# Mutating an antibody Fv against a Deferribacter anti-sigma factor antagonist

The starting Fv covered a largely helical surface of the Deferribacter anti-sigma factor antagonist, where hydrophobic residues lay beside charged ones. All structures and outcomes were computed, and none was measured.

Target sequence: MDILRKEENGIITFKVNSLRIDASVVGELKDVVVKDIVEGAKIILDLNNVEYMDSTSLSVLVFFYKEAKQKGAIFKIVTNNDKVLSIFITTGLIRALEIVKDYDEAVKEILEGS

Starting Fv: VH: QVQLVQSGAEVKKPGESVKVSCKASGYTIEYSLMHWVRQAPGQGLEWMGWIIAGFDFEQYNEKFKGRVTITADKSTSTAYMELSSLRSEDTAVYYCARDHDDTEYWGQGTTVTVSS VL: DIQMTQSPSSLSASVGDRVTITCKASQNIYNYLAWYQQKPGKAPKLLISSASTLQSGVPSRFSGSGSGTDFTLTISSLQPEDFATYFCQQDRRSTYTFGQGTKVEIK

This is the structural model for those sequences.
Amino acid sequence: MDILRKEENGIITFKVNSLRIDASVVGELKDVVVKDIVEGAKIILDLNNVEYMDSTSLSVLVFFYKEAKQKGAIFKIVTNNDKVLSIFITTGLIRALEIVKDYDEAVKEILEGS
Amino acid sequence: QVQLVQSGAEVKKPGESVKVSCKASGYTIEYSLMHWVRQAPGQGLEWMGWIIAGFDFEQYNEKFKGRVTITADKSTSTAYMELSSLRSEDTAVYYCARDHDDTEYWGQGTTVTVSS
Amino acid sequence: DIQMTQSPSSLSASVGDRVTITCKASQNIYNYLAWYQQKPGKAPKLLISSASTLQSGVPSRFSGSGSGTDFTLTISSLQPEDFATYFCQQDRRSTYTFGQGTKVEIK
């Protein structure tokens, strides 16, 4: 799985450059991202290139959100991909997770103390 | 035809607990958001929390944290809201609501009366 | 917490009038705003989601507008069945907050 990590303005961004995330590969994503979910962390998971996620991979997003909340960290998801957004709508996650369509808006929300 | 059917009215004393059920009839689905809202007599709506049963994922209004527990039975499409350490100000109608296929369904409401 | 303030708290209008209800959020909620109608003794009914999206079966005389912090529900020509209390609700950040409600009465 191709995952790019960058850190700017105290925000860590993980960009997933794969078209799909499923149970066969989501463990790698979990291991990479969870290391940075520490107290006060500010994390963006960029899924703009992702077009499909299965239920196992969606559960990992829930895990990241729960870990961040427990540690007083911020975890946001960025995507404007209609296929993944439709999955978030169908599963109810669009109303439960912090999903933002625009990366710069997500950064702004984090820097304003959301 | 989708319905949310809630358990019947309850009368409680301060310090007791209440558990309200909310069952969807006509289908089973574990990946939808079920939320709970209450309304005190003559007052507005107040969000209590939500659950997505398929992810064991719940969120509570901080006002109720420590007193409210929202659970679900995925096999029966039934959600439960339990409110503990009841006070007279918890007297309200309690509603469940669920999103399904871009439609929002509401239960009929459950009246809980807390009086000494 | 994101607080929602509605104006007015109540209003009286005649059948056929244009009715406007406003809702102000304490911080930017983008378009994460819903409008509900509630009649006495009934559960709330979702009218509008995402600030402006009319729900199926809702009459076209209802419309929503706004983004950011300032939102408006408009009833273009009030009908007798529109007697109700109207609530705005935000659902940004996975927590939800309702406005205090606006009661619409016929003169």
């Amino acid at each position: 799985m191709d995952i790019l990590r960058k850190e700017e303005n105290g925000i860590i961004t993980f960009k997933v450059n794969s078209l799909r995330i499923d149970a066969s590969v989501v463990g790698e994503l979990k291991d990479v991202v969870v290391k940075d979910i520490v107290e006060g962390a500010k994390i963006i998971l960029d899924l703009n290139n992702v077009e499909y996620m299965d239920s196992t991979s969606l559960s990992v997003l829930v895990f990241f959100y729960k870990e961040a909340k427990q540690k007083g960290a911020i975890f946001k998801i960025v995507t404007n991909n209609d296929k993944v957004l439709s999955i978030f709508i169908t599963t109810g996650l669009i109303r439960a997770l912090e999903i933002v369509k625009d990366y710069d808006e997500a950064v702004k929300e984090i820097l304003e103390g959301s | 035809q989708v319905q949310l059917v809630q358990s019947g009215a309850e009368v409680k004393k301060p310090g007791e607990s209440v558990k309200v059920s909310c069952k969807a009839s006509g289908y089973t689905i574990e990946y939808s958001l079920m939320h709970w809202v209450r309304q005190a007599p003559g007052q507005g709506l107040e969000w209590m929390g939500w659950i997505i049963a398929g992810f064991d994922f719940e969120q509570y209004n901080e006002k109720f944290k420590g007193r409210v527990t929202i659970t679900a039975d995925k096999s029966t499409s039934t959600a439960y809201m339990e409110l503990s350490s009841l006070r007279s100000e918890d007297t309200a109608v309690y509603y469940c609501a669920r999103d399904h296929d871009d439609t929002e369904y509401w239960g009929q409401g459950t009246t809980v009366t807390v009086s000494s | 917490d994101i607080q929602m303030t509605q104006s007015p708290s109540s209003l009286s209008a005649s059948v056929g009038d244009r009715v406007t209800i406003t809702c102000k959020a304490s911080q930017n909620i983008y378009n994460y705003l819903a409008w509900y109608q509630q009649k006495p003794g009934k559960a709330p009914k979702l009218l509008i989601s995402s600030a402006s999206t009319l729900q199926s079966g809702v009459p076209s005389r209802f419309s929503g507008s706004g983004s950011g912090t300032d939102f408006t529900l408009t009833i273009s020509s009030l009908q007798p069945e529109d007697f109700a209390t109207y609530f705005c609700q935000q659902d940004r950040r996975s927590t939800y907050t309702f406005g205090q409600g606006t009661k619409v009465e016929i003169k």

HC and LC mark the antibody's heavy and light chains, each numbered sequentially. Residues without a prefix belong to the target. Each candidate was made from, and compared with, the current lead, initially the starting Fv.

## 1. HC Phe57Tyr

HC Phe57, in CDR-H2, packed against Val62, Tyr65, Lys66, Leu93, Ala96 and Leu97. The model rated the tyrosine candidate far less likely to bind. The ring kept the first three contacts but lost Leu93, Ala96 and Leu97, suggesting that this nonpolar patch accommodated a hydroxyl poorly.

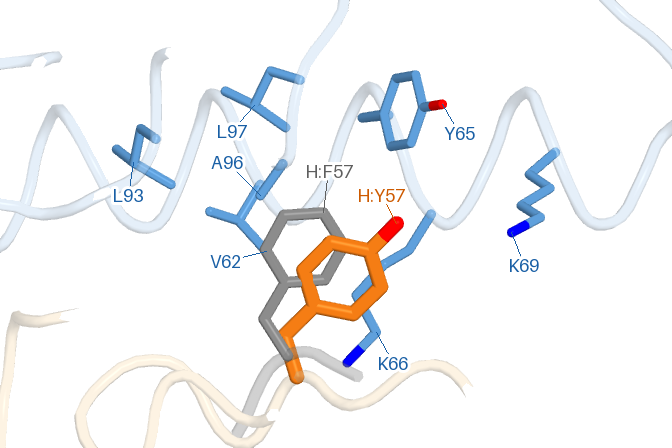
HC Phe57Tyr with Val62, Tyr65, Leu93 and Leu97 (old side chain gray, new orange, target blue). Only one of the repeated predictions is pictured each time, with dashes for its possible hydrogen bonds; the text goes by what most predictions agree on, which may be fewer bonds.

## 2. HC Asp101Asn

HC Asp101, in CDR-H3, had no stable target contact. Removing its charge left the predicted likelihood of binding essentially unchanged. Asparagine likewise found no partner.

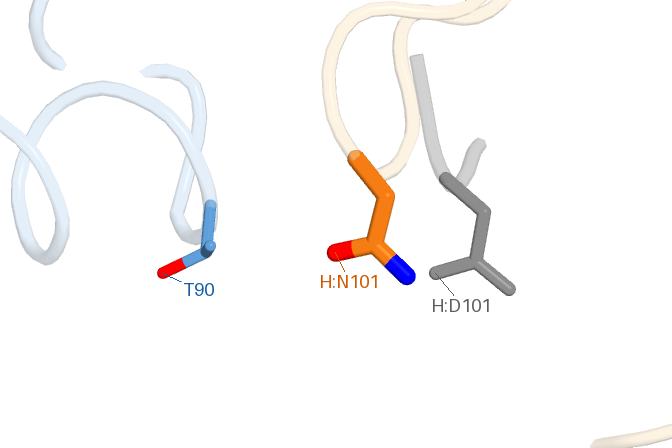
HC Asp101Asn with Thr90.

## 3. HC Phe55Leu

HC Phe55, in CDR-H2, lay against Leu58, Ser59, Val62, Thr91 and Leu93. With leucine, binding was less likely by the model. Only Val62 and Leu93 stayed in contact, and the salt bridge from LC Asp91 to Arg95 disappeared. Leucine probably could not span the patch as the ring had.

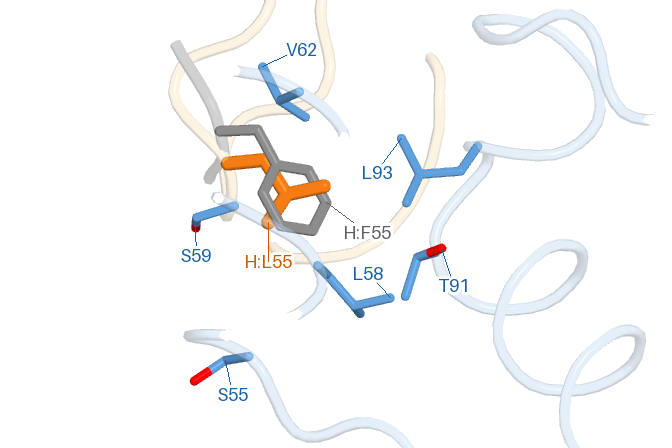
HC Phe55Leu with Leu58, Val62, Thr91 and Leu93.

## 4. LC Tyr30Lys

LC Tyr30, in CDR-L1, rested on Glu109. This candidate was more likely to bind, by the model, and became the current lead. Lysine formed a salt bridge with Glu109, so a positive charge plausibly suited this acidic helix better than a ring. HC Tyr31 also gained packing on Ser55, while HC Asp99 lost its packing on Arg95.

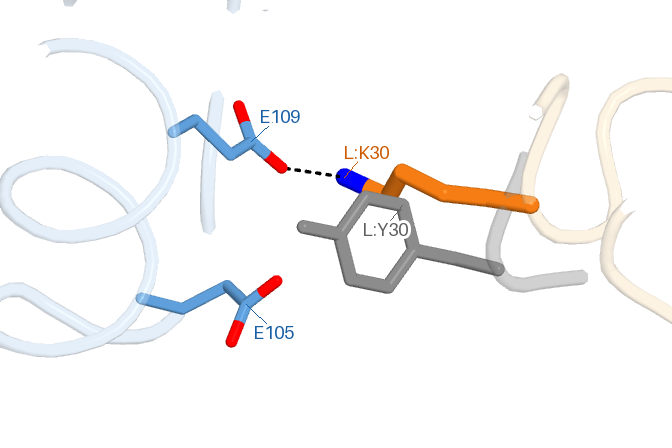
LC Tyr30Lys with Glu105 and Glu109.

## 5. HC Phe55Ile

Isoleucine replaced the ring that reached from Leu58 to Leu93. The modelled chance of binding fell sharply. Only the Leu93 contact survived, and neighboring HC Asp56 lost its backbone hydrogen bond to Lys66. A short, β-branched side chain probably filled the site poorly and unsettled the loop.

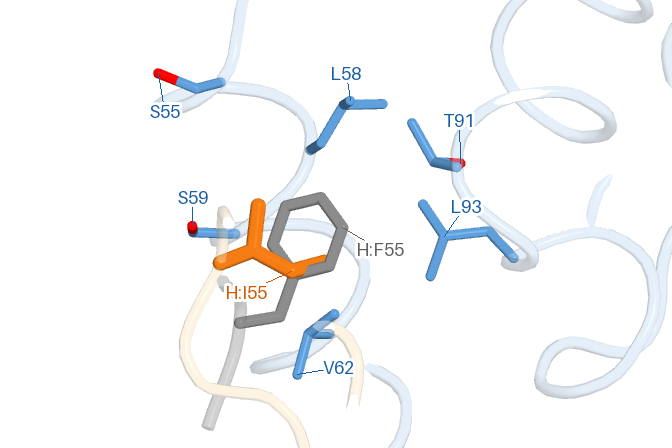
HC Phe55Ile with Leu58, Val62, Thr91 and Leu93.

## 6. LC Asn31Asp

LC Asn31, in CDR-L1, made no lasting contact with the target. The model found the candidate about as likely to bind as the current lead. The added charge also stayed clear of the interface.

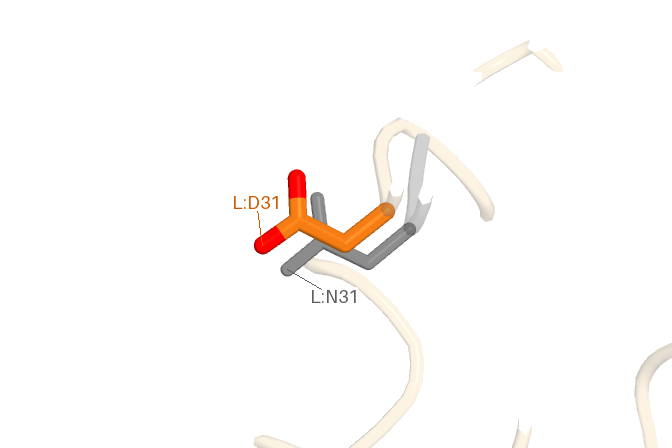
LC Asn31Asp, with no target residue near enough to draw.

## 7. HC Tyr31Lys and LC Arg93Thr

HC Tyr31, in CDR-H1, packed on Ser55 and Thr91. LC Arg93, in CDR-L3, paired with Glu98 and hydrogen-bonded to the Ser114 backbone, although it sat near the like charge of Lys76. Together, the mutations made binding much less likely in the model.

The lysine only grazed Thr90, Thr91 and Gly92, and the threonine held no contact. Bonds from HC Gln59 to Lys69 and HC Glu104 to Arg95 also vanished. Losing either the ring's packing or the arginine's salt bridge could have been responsible.

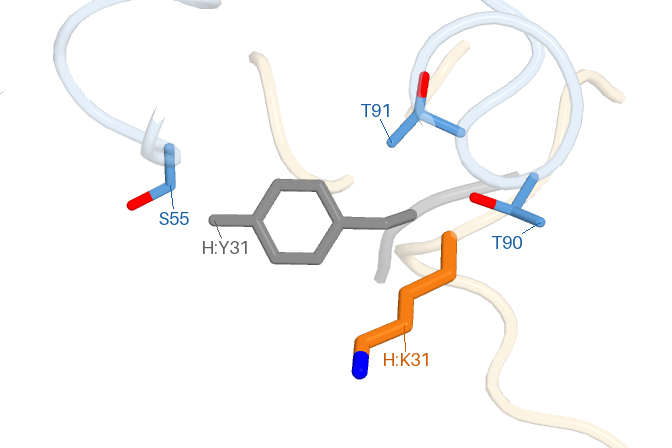
HC Tyr31Lys with Ser55, Thr90 and Thr91.

## 8. HC Ser32Leu and HC Phe55Gly

HC Ser32, in CDR-H1, brushed Thr90 and Thr91, while HC Phe55 covered the Leu58 patch. This pair was predicted to be far less likely to bind. The model could not place the Fv reliably, so no contacts could be read. Removing the ring was a plausible cause, though the bulkier leucine may have contributed.

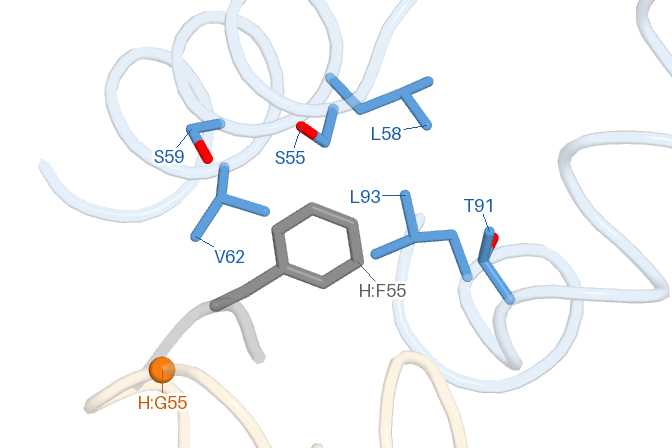
HC Phe55Gly, overlaid on the earlier design's pose, with Leu58, Val62 and Leu93.

## 9. HC Ser32Thr and HC Phe55Met

The same lightly contacting serine and closely packed phenylalanine became threonine and methionine. By the model, the likelihood of binding dropped steeply. Threonine grazed the same residues as serine, whereas methionine retained only Leu58 and Leu93. A flexible chain was probably a poor substitute for a flat ring, although the mutations were not separated.

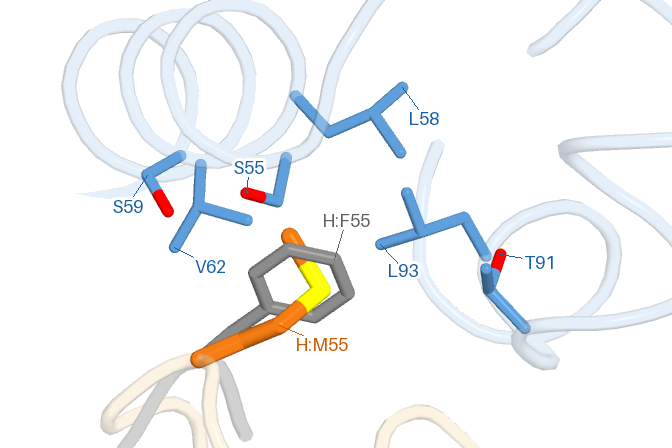
HC Phe55Met with Leu58, Val62, Thr91 and Leu93.

## 10. HC Leu33Tyr and LC Tyr32Phe

HC Leu33, in CDR-H1, packed on Arg95, and LC Tyr32, in CDR-L1, lightly touched Ile99. The candidate was less likely to bind, according to the model.

The new tyrosine packed on Gly92, Arg95 and Ala96 and hydrogen-bonded to the Gly92 and Ala96 backbones, while the phenylalanine held no contact. However, HC Ile52 lost Gly92 and Leu93, and HC Tyr31 lost Ser55. The larger ring may have gained its contacts by displacing neighbors, though the LC mutation could also have mattered.

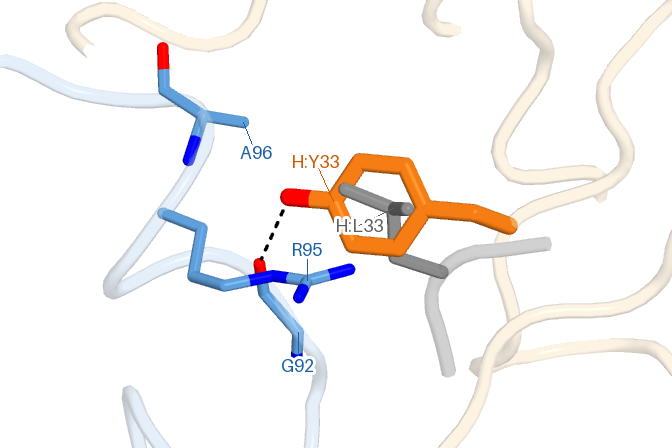
HC Leu33Tyr with Gly92, Arg95 and Ala96.

## 11. HC Ile52Leu and LC Tyr96Gln

HC Ile52, in CDR-H2, packed on Gly92 and Leu93. LC Tyr96, in CDR-L3, lay against Arg95 and hydrogen-bonded to it. The model judged this candidate more likely to bind, and both mutations passed into the current lead.

Leucine kept isoleucine's partners, and glutamine had no stable contact. HC Tyr31 lost Ser55, and HC Glu104 lost its salt bridge to Arg95. The contacts did not explain the gain, and neither mutation could be credited alone.

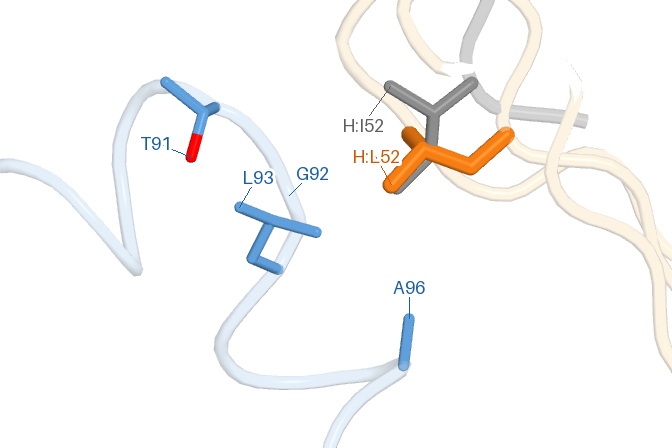
HC Ile52Leu with Gly92 and Leu93.

## 12. LC Asp91His

LC Asp91, in CDR-L3, formed a salt bridge with Arg95. Histidine left the candidate no more or less likely to bind in the model. It hydrogen-bonded to Arg95, while LC Arg93 lost its bridge to Glu98. A polar partner apparently sufficed here, perhaps because HC Asp99 could still balance the charge of Arg95.

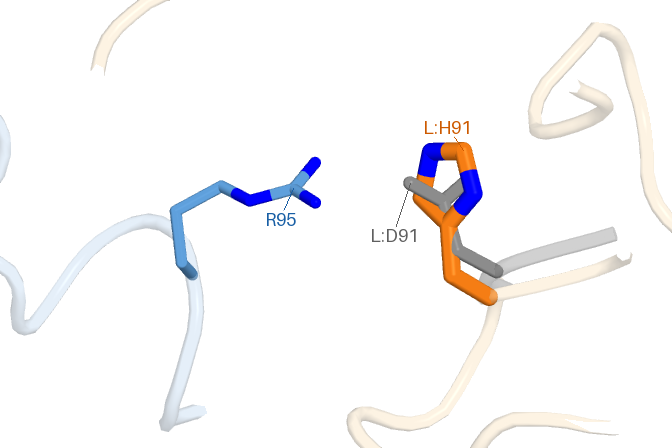
LC Asp91His with Arg95.

## 13. HC Asp101Asn and LC Gln96Tyr

HC Asp101 now grazed Ile89, and LC Gln96 had no regular partner. The predicted chance of binding held steady. Asparagine still grazed Ile89, and the restored tyrosine regained its hydrogen bond to Arg95, which therefore seemed to add little.

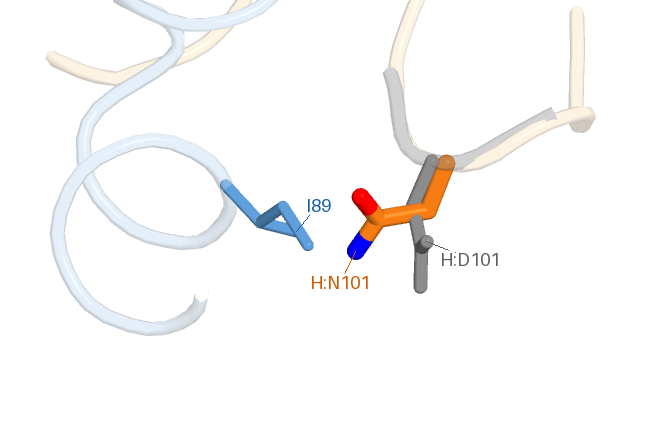
HC Asp101Asn with Ile89.

## 14. HC Thr103Asp

HC Thr103, in CDR-H3, made no persistent target contact. Binding was about equally likely with aspartate, by the model. It too remained away from the target.

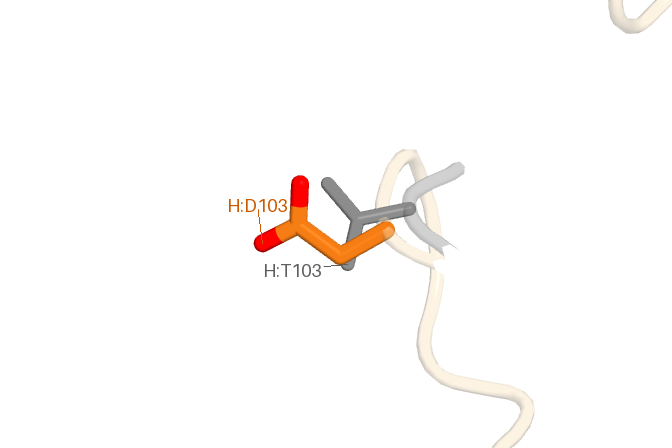
HC Thr103Asp, with no target residue near enough to draw.

## 15. HC Leu33Met and HC Leu52Ile

HC Leu33 packed on Arg95, and HC Leu52 on Gly92 and Leu93. The model saw no clear change in the likelihood of binding. Both replacements kept these contacts, and methionine also reached Ala96. HC His35 gained a hydrogen bond to Arg95, but HC Tyr31 lost Thr91 and LC Ser94 lost its bond to the Ala96 backbone. The gains and losses may have cancelled.

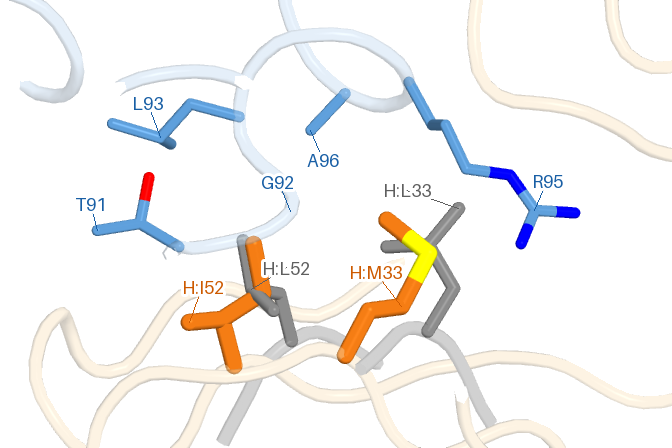
HC Leu33Met and HC Leu52Ile with Gly92, Leu93, Arg95 and Ala96.

## 16. HC Leu52Thr and LC Arg92His

HC Leu52 covered Gly92 and Leu93, while LC Arg92, in CDR-L3, formed a salt bridge with Glu109. The resulting candidate was far less likely to bind, by the model. Threonine merely brushed Thr91 and Ala96, and histidine found no partner. Lost hydrophobic packing, lost charge pairing or both could account for the decline.

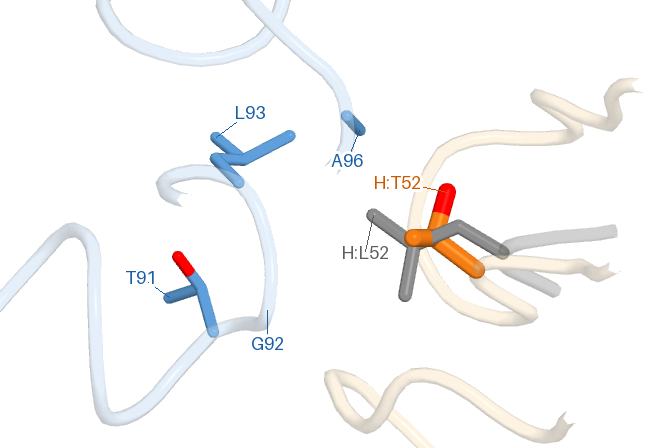
HC Leu52Thr with Thr91, Gly92, Leu93 and Ala96.

## 17. HC Phe55Pro

Proline replaced the phenylalanine that packed on Leu58, Ser59, Val62, Thr91 and Leu93. Binding became far less likely in the model, which found no dependable orientation for the Fv. Proline removed the aromatic surface and may also have distorted CDR-H2.

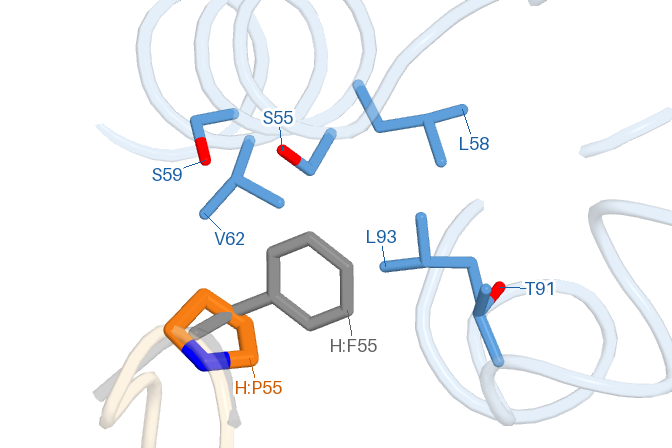
HC Phe55Pro, overlaid on the earlier design's pose, with Leu58, Val62 and Leu93.

## 18. HC Asp101Asn

HC Asp101, lightly touching Ile89, was mutated alone in the current lead. The modelled likelihood of binding was much the same. Asparagine kept that marginal contact, and LC Arg93 gained a hydrogen bond to the Ser114 backbone. Charge at this peripheral position appeared unimportant.

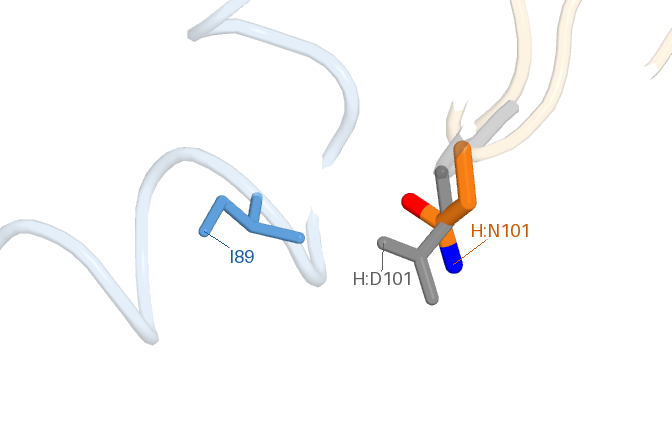
HC Asp101Asn with Ile89.

## Final design and target preferences

Candidate 11 was the best overall, carrying LC Tyr30Lys, HC Ile52Leu and LC Tyr96Gln. By the model, it was far more likely to bind than the starting Fv, and its interface was predicted with confidence.

Final Fv: VH: QVQLVQSGAEVKKPGESVKVSCKASGYTIEYSLMHWVRQAPGQGLEWMGWILAGFDFEQYNEKFKGRVTITADKSTSTAYMELSSLRSEDTAVYYCARDHDDTEYWGQGTTVTVSS VL: DIQMTQSPSSLSASVGDRVTITCKASQNIKNYLAWYQQKPGKAPKLLISSASTLQSGVPSRFSGSGSGTDFTLTISSLQPEDFATYFCQQDRRSTQTFGQGTKVEIK

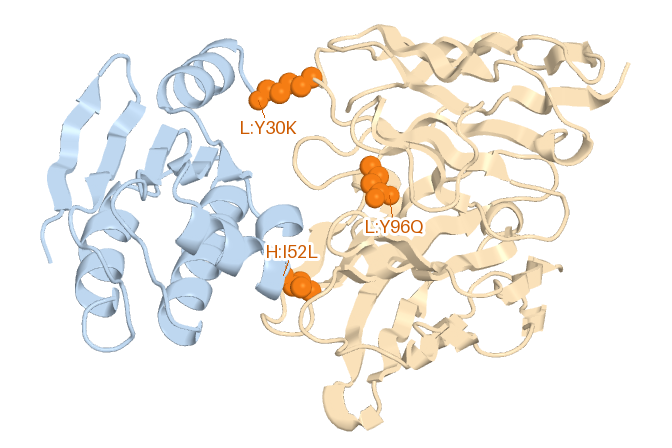
The final complex, with the target pale blue, the Fv pale orange and side chains differing from the start as orange spheres.

The predictions favored a hydrophobic CDR-H2 over the patch around Leu58, Val62, Leu93 and Leu97. Phenylalanine was preferred at HC 55 over every replacement tried, and at HC 57 over tyrosine. Leucine or isoleucine suited HC 52, against Gly92 and Leu93, and leucine or methionine suited HC 33, beside Arg95.

Around this core, the model favored complementary charges. LC Lys30 paired with Glu105 and Glu109 in the final design, LC Arg92 with Glu109, and LC Arg93 with Glu98. Arg95 was met by HC Asp99 and LC Asp91, though histidine could replace the latter. The substitutions tried at HC 101, HC 103 and LC 31 made little difference.

The predictions argued most clearly against removing the HC 55 ring or adding a hydroxyl at HC 57. With less certainty, since these mutations came in pairs, they disfavored a bulky ring at HC 33, a small polar residue at HC 52, and the loss of HC Tyr31 or either CDR-L3 arginine.